# Mutations in a minibinder against a bacterial ferritin family protein

The target is a bacterial ferritin family protein.

Target sequence: MNKNYSIEEILEIAVKIEENGVLFYRTLAEQTRDKRIEELFRFLEGEEREHISVFKNIYENLTKKTFEKAFSEEEANMYLHALIENRIFKKPEEIISTVSRNDGLSAVDIAIQVEKDTILYYYEILENLTGKEKDLVKELINQEKTHVYRLTTLKNTLRG

Starting binder sequence: MKKKLTSEEVFEMMEYISEAIKSGENSDEEIKEMLEDLVERAPDNIMAVRFAAAILAILDSNQ

Folding the sequences together gives this model.
Amino acid sequence: MNKNYSIEEILEIAVKIEENGVLFYRTLAEQTRDKRIEELFRFLEGEEREHISVFKNIYENLTKKTFEKAFSEEEANMYLHALIENRIFKKPEEIISTVSRNDGLSAVDIAIQVEKDTILYYYEILENLTGKEKDLVKELINQEKTHVYRLTTLKNTLRG
Amino acid sequence: MKKKLTSEEVFEMMEYISEAIKSGENSDEEIKEMLEDLVERAPDNIMAVRFAAAILAILDSNQ
């Protein structure tokens, strides 16, 4: 199946990624009893919520402009498709066992994985933008990198 | 054979579980059952799996 994504579809997906992030961090903040973890997750929730507004604004600006670019590289489109599918290539039994056993990962470890995947996706968005919209996404990528740093710092503090 | 959830249905189930946690009316075991059901119904949705795994990790650390 060879799907070419429009920039509008890519931005709609970005909004959904941020909506999932808001819900993810909110729920984890509500569940944890560690105040240091709660504080960081509530901060990250707020950052993800602001990102929704940024992507919606970019979407609206592109809708007002004639935007004709399609993805020109087949391999880049295949990579983007894999990122969008967000698939786990494991047997169902292994997936259920992994969730039930926690697979040894902390909630902070899992959050770092989410942030890294988001960065990868936003770099692909970046390749399809120009001008001020590109600069806005560069800033969001820098913020997501800061999220990885803060999560990693908290992880090391909790172990120490 | 269970029908695969759409991304929108996954988000709705995550919202439901988030509200169940916020309300405080559900035991940890009930929350675990909801998370396992979410993954069973959306095993190839990485966000659903990560959401469930992260909450389960917190529940284990709270004990």
């Amino acid at each position: 199946m060879n799907k070419n994504y429009s920039i509008e579809e890519i931005l709609e997906i970005a909004v959904k990624i941020e909506e999932n992030g808001v819900l993810f961090y909110r729920t984890l903040a509500e569940q944890t009893r560690d105040k240091r973890i709660e504080e960081l997750f509530r901060f990250l929730e707020g950052e993800e919520r602001e990102h929704i507004s940024v992507f919606k604004n970019i979407y609206e600006n592109l809708t007002k402009k004639t935007f004709e670019k399609a993805f020109s590289e087949e391999e880049a489109n295949m990579y983007l498709h894999a990122l969008i599918e967000n698939r786990i290539f494991k047997k169902p039994e292994e997936i259920i066992s992994t969730v039930s056993r926690n697979d040894g990962l902390s909630a902070v470890d899992i959050a770092i994985q989410v942030e890294k995947d988001t960065i990868l996706y936003y770099y692909e968005i970046l390749e399809n933008l120009t001008g001020k919209e590109k600069d806005l996404v560069k800033e969001l990528i820098n913020q997501e990198k800061t999220h990885v740093y803060r999560l990693t710092t908290l992880k090391n503090t909790l172990r120490g | 054979m269970k029908k695969k959830l759409t991304s929108e249905e996954v988000f709705e189930m995550m919202e439901y579980i988030s509200e169940a946690i916020k309300s405080g009316e559900n035991s940890d075991e009930e929350i675990k059952e909801m998370l396992e059901d979410l993954v069973e119904r959306a095993p190839d949705n990485i966000m659903a799996v990560r959401f469930a795994a992260a909450i389960l990790a917190i529940l284990d650390s709270n004990q």

All structures and binding outcomes described here were computed, and none was measured experimentally.

## The target surface from Asn20 to Thr32

Round 1 changed the starting binder's isoleucine 21 to histidine, alanine 57 to histidine and isoleucine 58 to glutamate. Ile21 had rested on target Glu30 and Gln31, Ala57 on Ser106, and Ile58 on Leu28, Gln31, Thr32 and Ala107. Binding was predicted to weaken sharply, and the starting design remained the parent, the best design so far. No reliable complex emerged, possibly because a charge at 58 suited its partly nonpolar surroundings poorly.

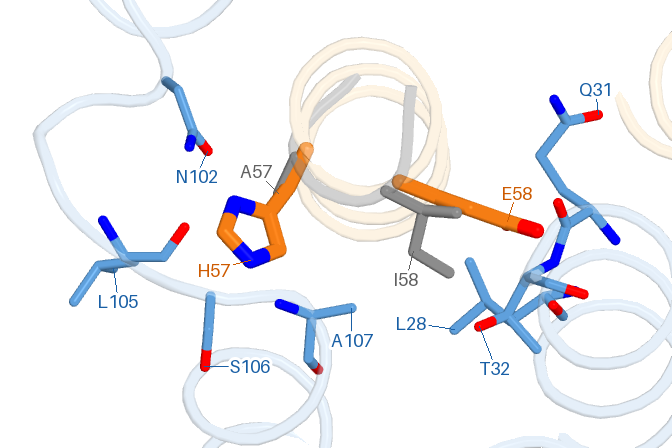
Binder Glu58 and His57 overlaid on the parent's pose near target Leu28, Gln31, Ser106 and Ala107, with old side chains gray, new ones orange and target residues blue. Only one of the repeated predictions is pictured each time, with dashes for its possible hydrogen bonds; the text goes by what most predictions agree on, which may be fewer bonds.

In round 2, binder methionine 47 went to glutamine, alanine 52 to proline and isoleucine 58 to glutamine. Met47 had touched target Asn20 and Phe24, Ile58 had occupied the site by Leu28, and Ala52 had no stable contact. A large loss of binding was predicted. The binder shifted, and Gln47 lost Phe24, although Gln58 hydrogen-bonded to the Leu28 backbone. Proline may have distorted helix 3, since it cannot donate a backbone hydrogen bond.

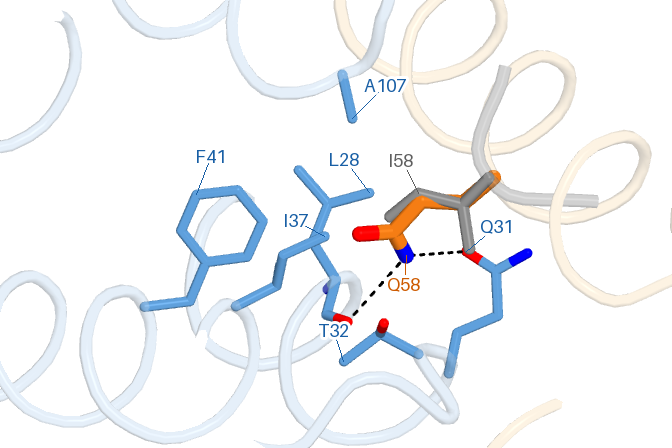
Binder isoleucine 58 to glutamine, beside target Leu28, Gln31, Thr32 and Ala107.

Round 3 took binder phenylalanine 51 to serine, alanine 53 to proline and asparagine 62 to alanine. Phe51 had covered target Phe24 and Thr27, Ala53 had grazed Val99 and Ile110, and Asn62 had touched Arg33 and hydrogen-bonded to the Gln31 backbone. The mutations were predicted to weaken binding severely. The binder found no dependable placement, perhaps reflecting another helical proline together with lost packing and hydrogen bonding.

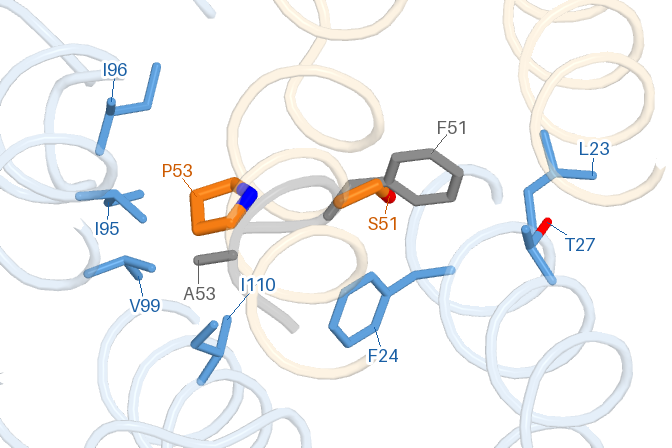
Binder alanine 53 to proline and phenylalanine 51 to serine, near target Phe24, Thr27, Val99 and Ile110.

Round 4 combined binder phenylalanine 11 to lysine, methionine 14 to phenylalanine and methionine 47 to glutamine. Phe11 had lain against target Glu19, Asn20 and Leu23, Met14 against Leu23, and Met47 against Asn20 and Phe24. Predicted binding weakened greatly. The model could not settle on a complex, so the cause was uncertain, though the polar replacements may have covered this patch poorly.

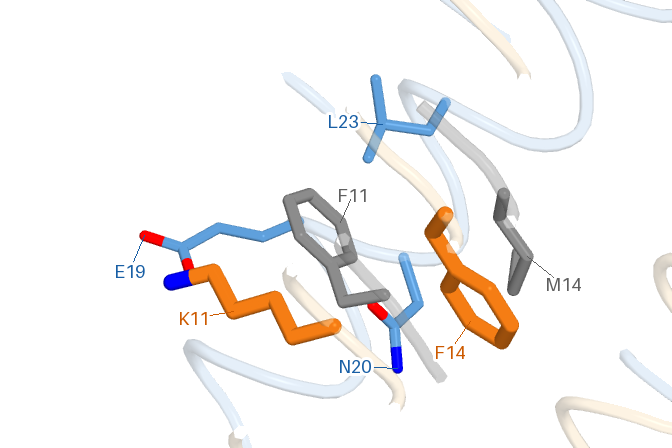
Binder phenylalanine 11 to lysine and methionine 14 to phenylalanine, by target Glu19, Asn20 and Leu23.

In round 5, binder isoleucine 55 and isoleucine 58 were both changed to phenylalanine. Ile55 had contacted target Thr27 and Leu28, while Ile58 had met Leu28, Gln31, Thr32 and Ala107. Much weaker binding was predicted, with no credible docked structure. Rings one helical turn apart probably needed more room than this surface offered.

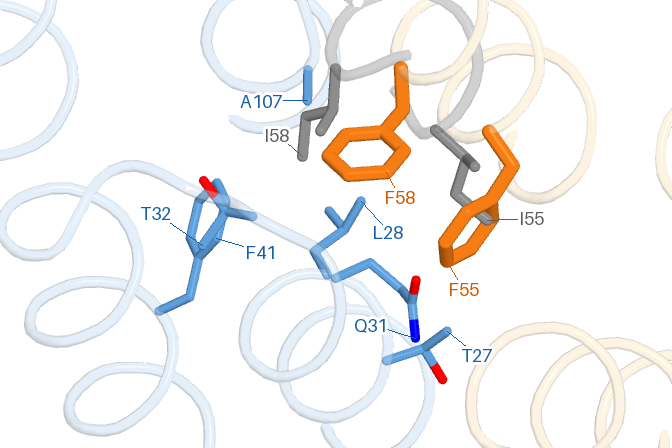
Binder isoleucines 55 and 58 to phenylalanine, near target Thr27, Leu28, Gln31 and Ala107.

## The patch around target Glu19, Asn20 and Leu23

Round 6 changed binder phenylalanine 11 to isoleucine and leucine 56 to methionine. Phe11 had spanned target Glu19, Asn20 and Leu23, and Leu56 had only brushed Val99. The pair was predicted to weaken binding. Met56 engaged Val99 more fully, but Ile11 merely skimmed Asn20 and Leu23, suggesting that a short, branched side chain could not replace the ring.

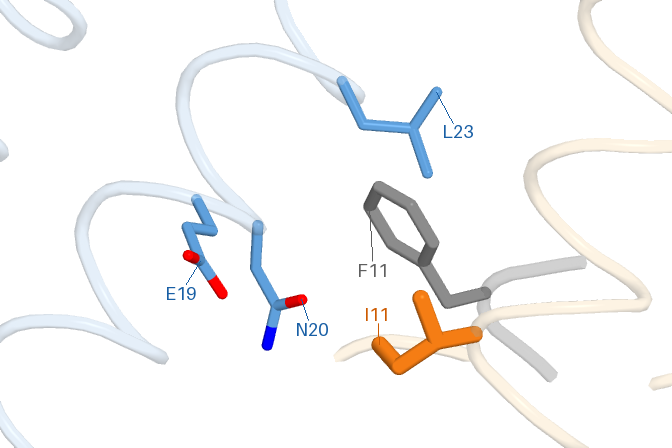
Binder phenylalanine 11 to isoleucine, facing target Glu19, Asn20 and Leu23.

Round 7 paired binder phenylalanine 11 to alanine, at the same patch, with leucine 59 to isoleucine. Leu59 had leaned on target Gln31. Binding weakened in the prediction. Ile59 kept that contact, but Ala11 hardly reached Asn20 and Leu23. Binder Ala57 gained target Ala107, while binder Ile58 lost target Leu28. The missing ring was again a plausible cause.

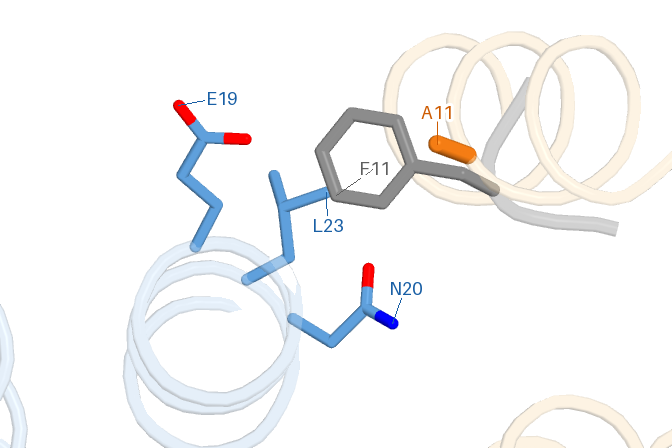
Binder phenylalanine 11 to alanine, opposite target Glu19, Asn20 and Leu23.

Round 8 introduced binder phenylalanine 11 to methionine, methionine 47 to arginine and alanine 52 to glycine. Phe11 and Met47 had both bordered target Asn20, with Met47 also on Phe24, whereas Ala52 had no lasting contact. The model predicted a steep drop in binding and gave no trustworthy pose. Losing the ring, placing a charge beside Phe24 and loosening the helix with glycine could each have contributed.

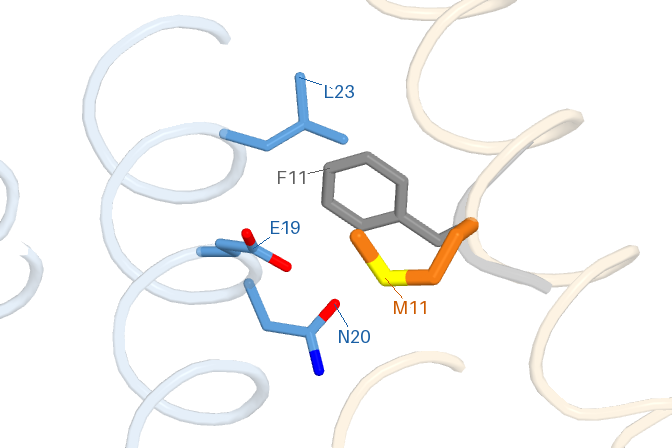
Binder Met11 overlaid on the parent's pose, near target Glu19, Asn20 and Leu23.

In round 9, binder phenylalanine 11 went to tyrosine and methionine 47 to phenylalanine. Phe11 had covered target Glu19, Asn20 and Leu23, and Met47 had touched Asn20 and Phe24. These mutations were predicted to strengthen binding, and both were carried into a new parent. Tyr11 preserved the ring's contacts, while Phe47 met target Lys16, Ile17, Asn20 and Leu80. This broader packing may have outweighed the loss of Phe24 by binder residues 47 and 51, and of Gln113 by binder Arg50. Neither mutation was tested alone.

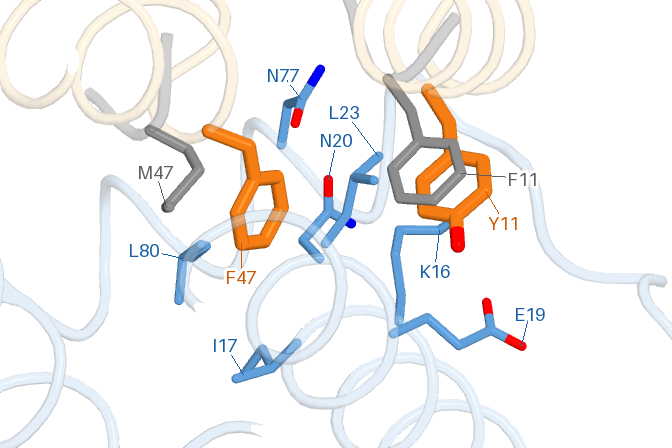
Binder phenylalanine 11 to tyrosine and methionine 47 to phenylalanine, among target Lys16, Ile17, Asn20, Leu23 and Leu80.

## The target surface around Val99, Ile110 and Asp117

Round 10 changed binder serine 18 to alanine, arginine 50 to tyrosine and alanine 53 to leucine. Ser18 had hydrogen-bonded to target Thr27 and Glu30. Arg50 had touched Phe89, Ile110 and Val114 and formed a salt bridge with Asp117, and Ala53 had grazed Ile95, Ile96, Val99 and Ile110. The predicted result was weaker binding. Tyr50 hydrogen-bonded to Asp117, and Leu53 pressed against Ile95, Val99 and Ile110. However, Ala18 lacked serine's hydrogen bonds, which may have cost more than the new packing supplied.

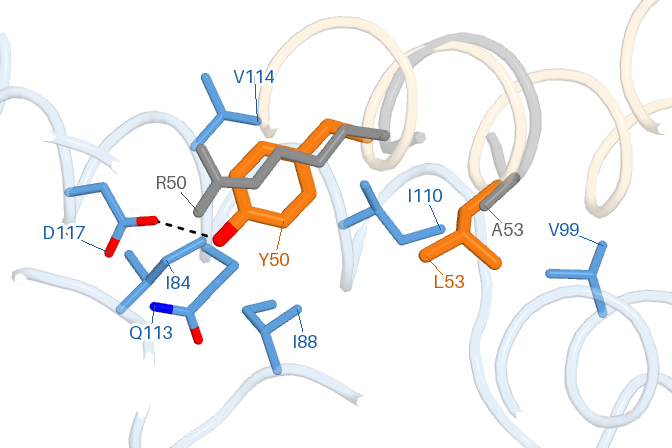
Binder arginine 50 to tyrosine and alanine 53 to leucine, near target Val99, Ile110, Val114 and Asp117.

Round 11 combined binder threonine 6 to asparagine, arginine 50 to tyrosine and isoleucine 55 to glutamine. Thr6, in a loop, had no stable contact, Arg50 had paired with target Asp117, and Ile55 had touched Thr27. Binding was predicted to strengthen, and all three mutations entered the new parent. Tyr50 lay against target Ile95, Ile110, Gln113 and Val114 and hydrogen-bonded to Asp117. Gln55 reached both Thr27 and Leu28, while Asn6 only brushed Glu73. Tyrosine plausibly suited a nonpolar patch with an acidic edge, although its appearance in round 10 showed that it did not guarantee a gain.

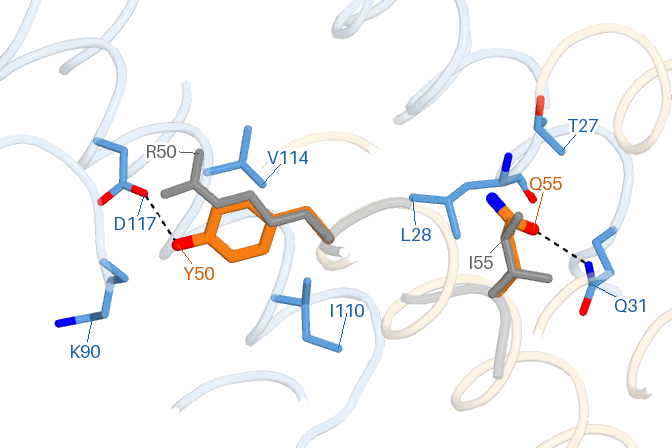
Binder arginine 50 to tyrosine and isoleucine 55 to glutamine, with target Thr27, Leu28, Ile110, Val114 and Asp117.

Round 12 took binder serine 18 to alanine, isoleucine 21 to valine and alanine 53 to leucine. Ser18 had bonded to target Thr27 and Glu30, Ile21 had rested on Glu30 and Gln31, and Ala53 had skimmed Ile95, Val99 and Ile110. The model predicted weakened binding. Val21 added Thr27 and Leu53 packed more closely, but the hydrogen bonds at 18 disappeared. Binder Ile46 and Val49 also lost target Pro92 and Ile96, respectively, hinting that leucine displaced neighbouring parts of the helix.

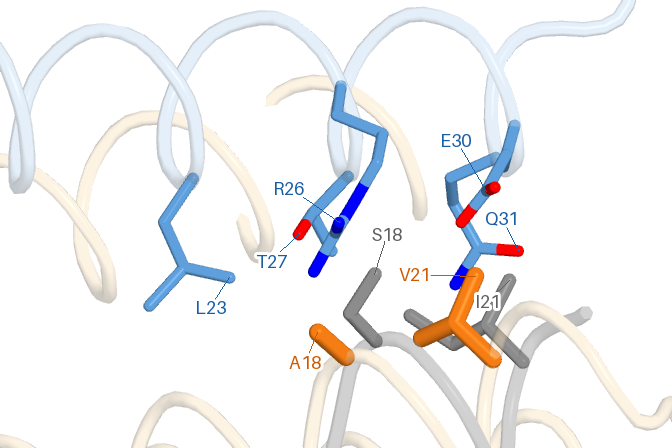
Binder serine 18 to alanine and isoleucine 21 to valine, beside target Thr27, Glu30 and Gln31.

In round 13, binder tyrosine 11 went to arginine and alanine 53 to tryptophan. Tyr11 had covered target Glu19, Asn20 and Leu23, and Ala53 had lain lightly against Ile95, Val99 and Ile110. Predicted binding fell. Arg11 hydrogen-bonded to Asn20 and kept Leu23 but lost Glu19. Trp53 spread across target Ile88, Phe89, Thr98, Val99, Leu105 and Ile110, yet binder Ile46 and Val49 again lost Pro92 and Ile96. Added bulk may have traded one set of contacts for another.

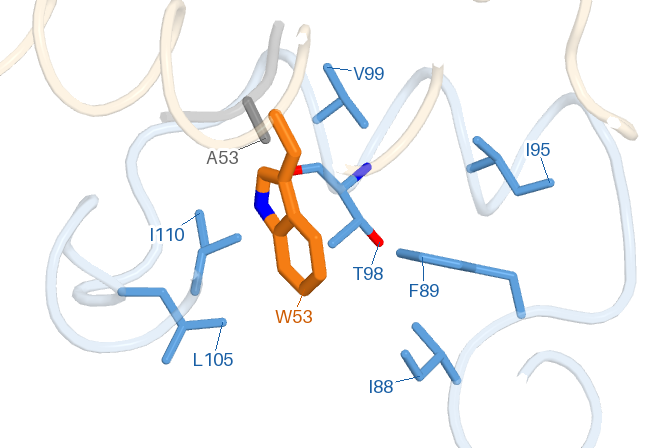
Binder alanine 53 to tryptophan, among target Ile88, Phe89, Val99, Leu105 and Ile110.

Round 14 paired binder methionine 14 to glutamine with alanine 53 to leucine. Met14 had packed against target Leu23, and Ala53 had just reached Ile95, Val99 and Ile110. The pair was predicted to weaken binding drastically, and no reliable complex formed. Earlier Leu53 variants had still docked, which cast suspicion on the polar replacement beside Leu23 without isolating it.

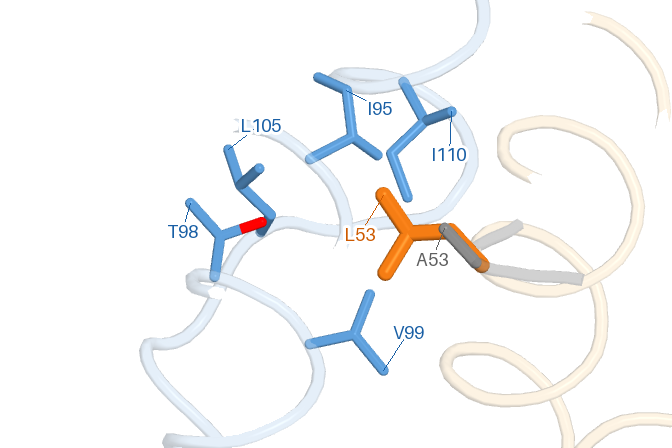
Binder Leu53 overlaid on the parent's pose, near target Ile95, Val99 and Ile110.

Round 15 changed binder alanine 53 to glutamine and glutamine 55 to valine. Ala53 had grazed target Ile95, Val99 and Ile110, and Gln55 had contacted Thr27 and Leu28. Binding was expected to weaken. Gln53 met Val99 and Ile110, placing an amide in nonpolar surroundings, while Val55 appeared too short to engage its partners fully. Binder Asp60 gained a hydrogen bond to target Asn102, but binder Ile46, Tyr50 and Phe51 lost some packing.

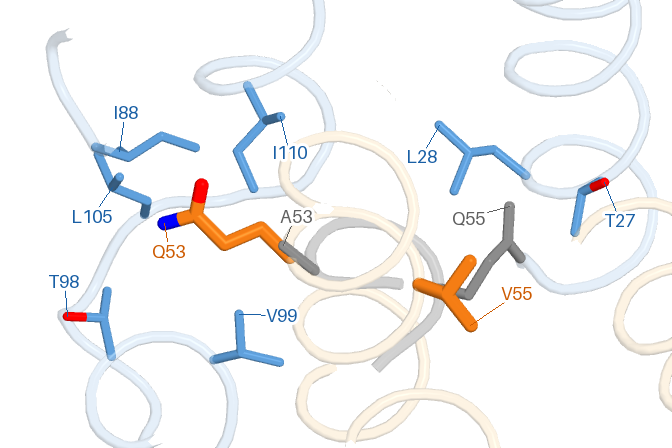
Binder alanine 53 to glutamine and glutamine 55 to valine, near target Thr27, Leu28, Val99 and Ile110.

## The surroundings of target Phe24 and Thr27

Round 16 combined binder serine 18 to lysine with alanine 54 to tyrosine. Ser18 had hydrogen-bonded to target Thr27 and Glu30, and Ala54 had nestled among Phe24, Leu28 and Ile110. The prediction was for far weaker binding, with no convincing pose. A site already filled by a methyl group probably could not accept a ring, and lysine may also have crowded Thr27.

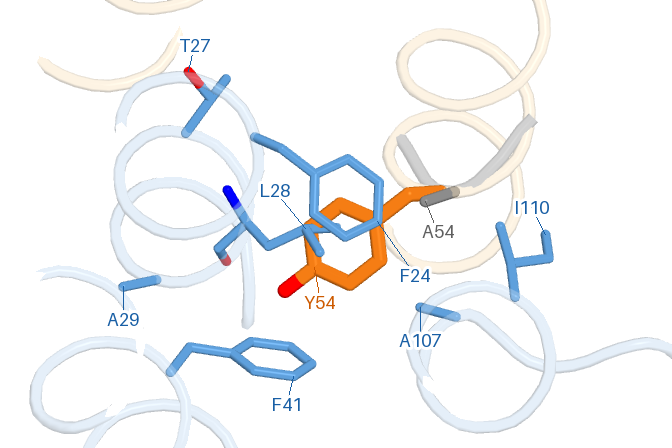
Binder Tyr54 overlaid on the parent's pose, among target Phe24, Leu28 and Ile110.

In round 17, binder valine 49 went to alanine and phenylalanine 51 to leucine. Val49 had touched target Pro92, Ile95 and Ile96, and Phe51 had touched Leu23 and Thr27. Predicted binding was essentially unchanged, and the parent was retained. Ala49 kept the same partners, while Leu51 exchanged Leu23 for Phe24. Both positions apparently tolerated a smaller nonpolar side chain.

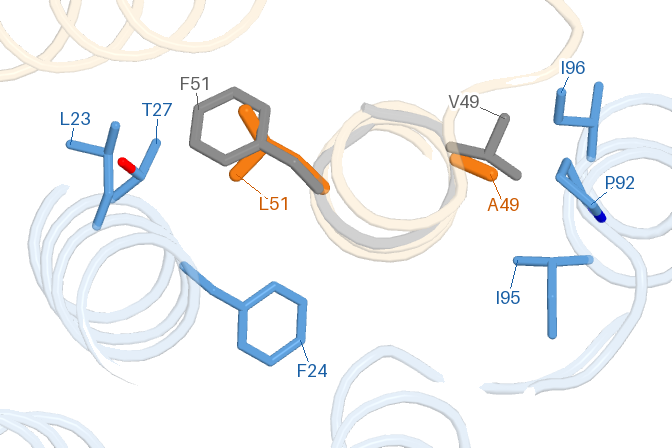
Binder valine 49 to alanine and phenylalanine 51 to leucine, near target Phe24, Thr27, Pro92, Ile95 and Ile96.

Round 18 changed binder serine 18 to glycine and aspartate 28 to arginine. Ser18 had bonded to target Thr27 and Glu30, and Asp28 had formed a salt bridge with target Arg33. These mutations were predicted to weaken binding greatly. Gly18 scarcely touched Thr27, and Arg28 made no stable contact. Lost polar bonds, repulsion from Arg33 and a more flexible helix were all plausible causes.

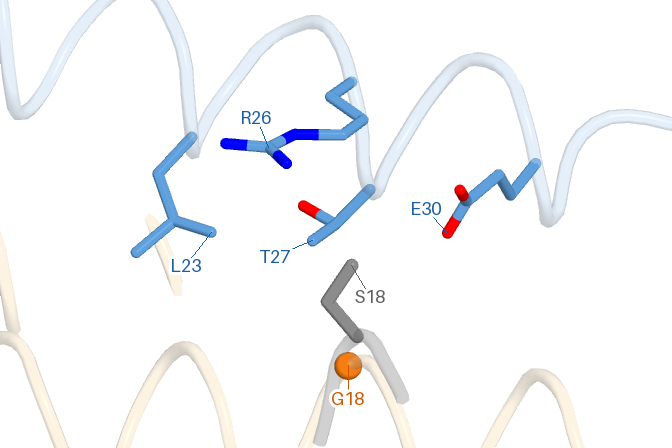
Binder serine 18 to glycine, opposite target Leu23, Arg26, Thr27 and Glu30.

## The interface as a whole

The best design came from round 11 and was predicted to bind more strongly than the start, with a confidently modelled interface. It carried threonine 6 to asparagine, phenylalanine 11 to tyrosine, methionine 47 to phenylalanine, arginine 50 to tyrosine and isoleucine 55 to glutamine.

Final binder sequence: MKKKLNSEEVYEMMEYISEAIKSGENSDEEIKEMLEDLVERAPDNIFAVYFAAAQLAILDSNQ

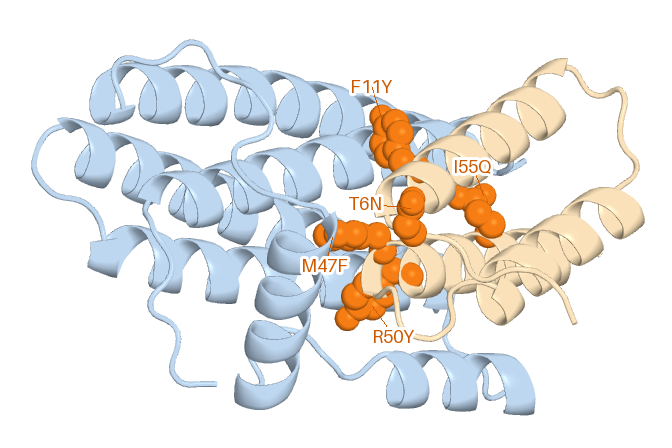
The whole final complex, with the target pale blue, the binder pale orange and side chains that differ from the start shown as orange spheres.

Because mutations always came in groups, preferences at single positions remained inferences. The predictions favored aromatic side chains at binder position 11 over target Leu23, at 47 against Ile17 and Leu80, and at 50, where tyrosine covered Ile110 and Val114 while bonding to Asp117. They also favored keeping binder Met14 on Leu23, Ile58 by Gln31 and Ala107, and a side chain at 55 long enough to reach Thr27 and Leu28, as glutamine did.

Among polar contacts, the predictions favored binder Ser18 bonding to target Thr27 and Glu30, and binder Asp28 pairing with target Arg33. Alanine was preferred at binder 53 and 54, while 49 and 51 accepted smaller nonpolar residues. The changes to avoid, according to the predictions, were proline or glycine within the binding helices, loss of the ring at 11, polar or bulky replacements at 58, and larger side chains at 53 or 54, even where they added contacts.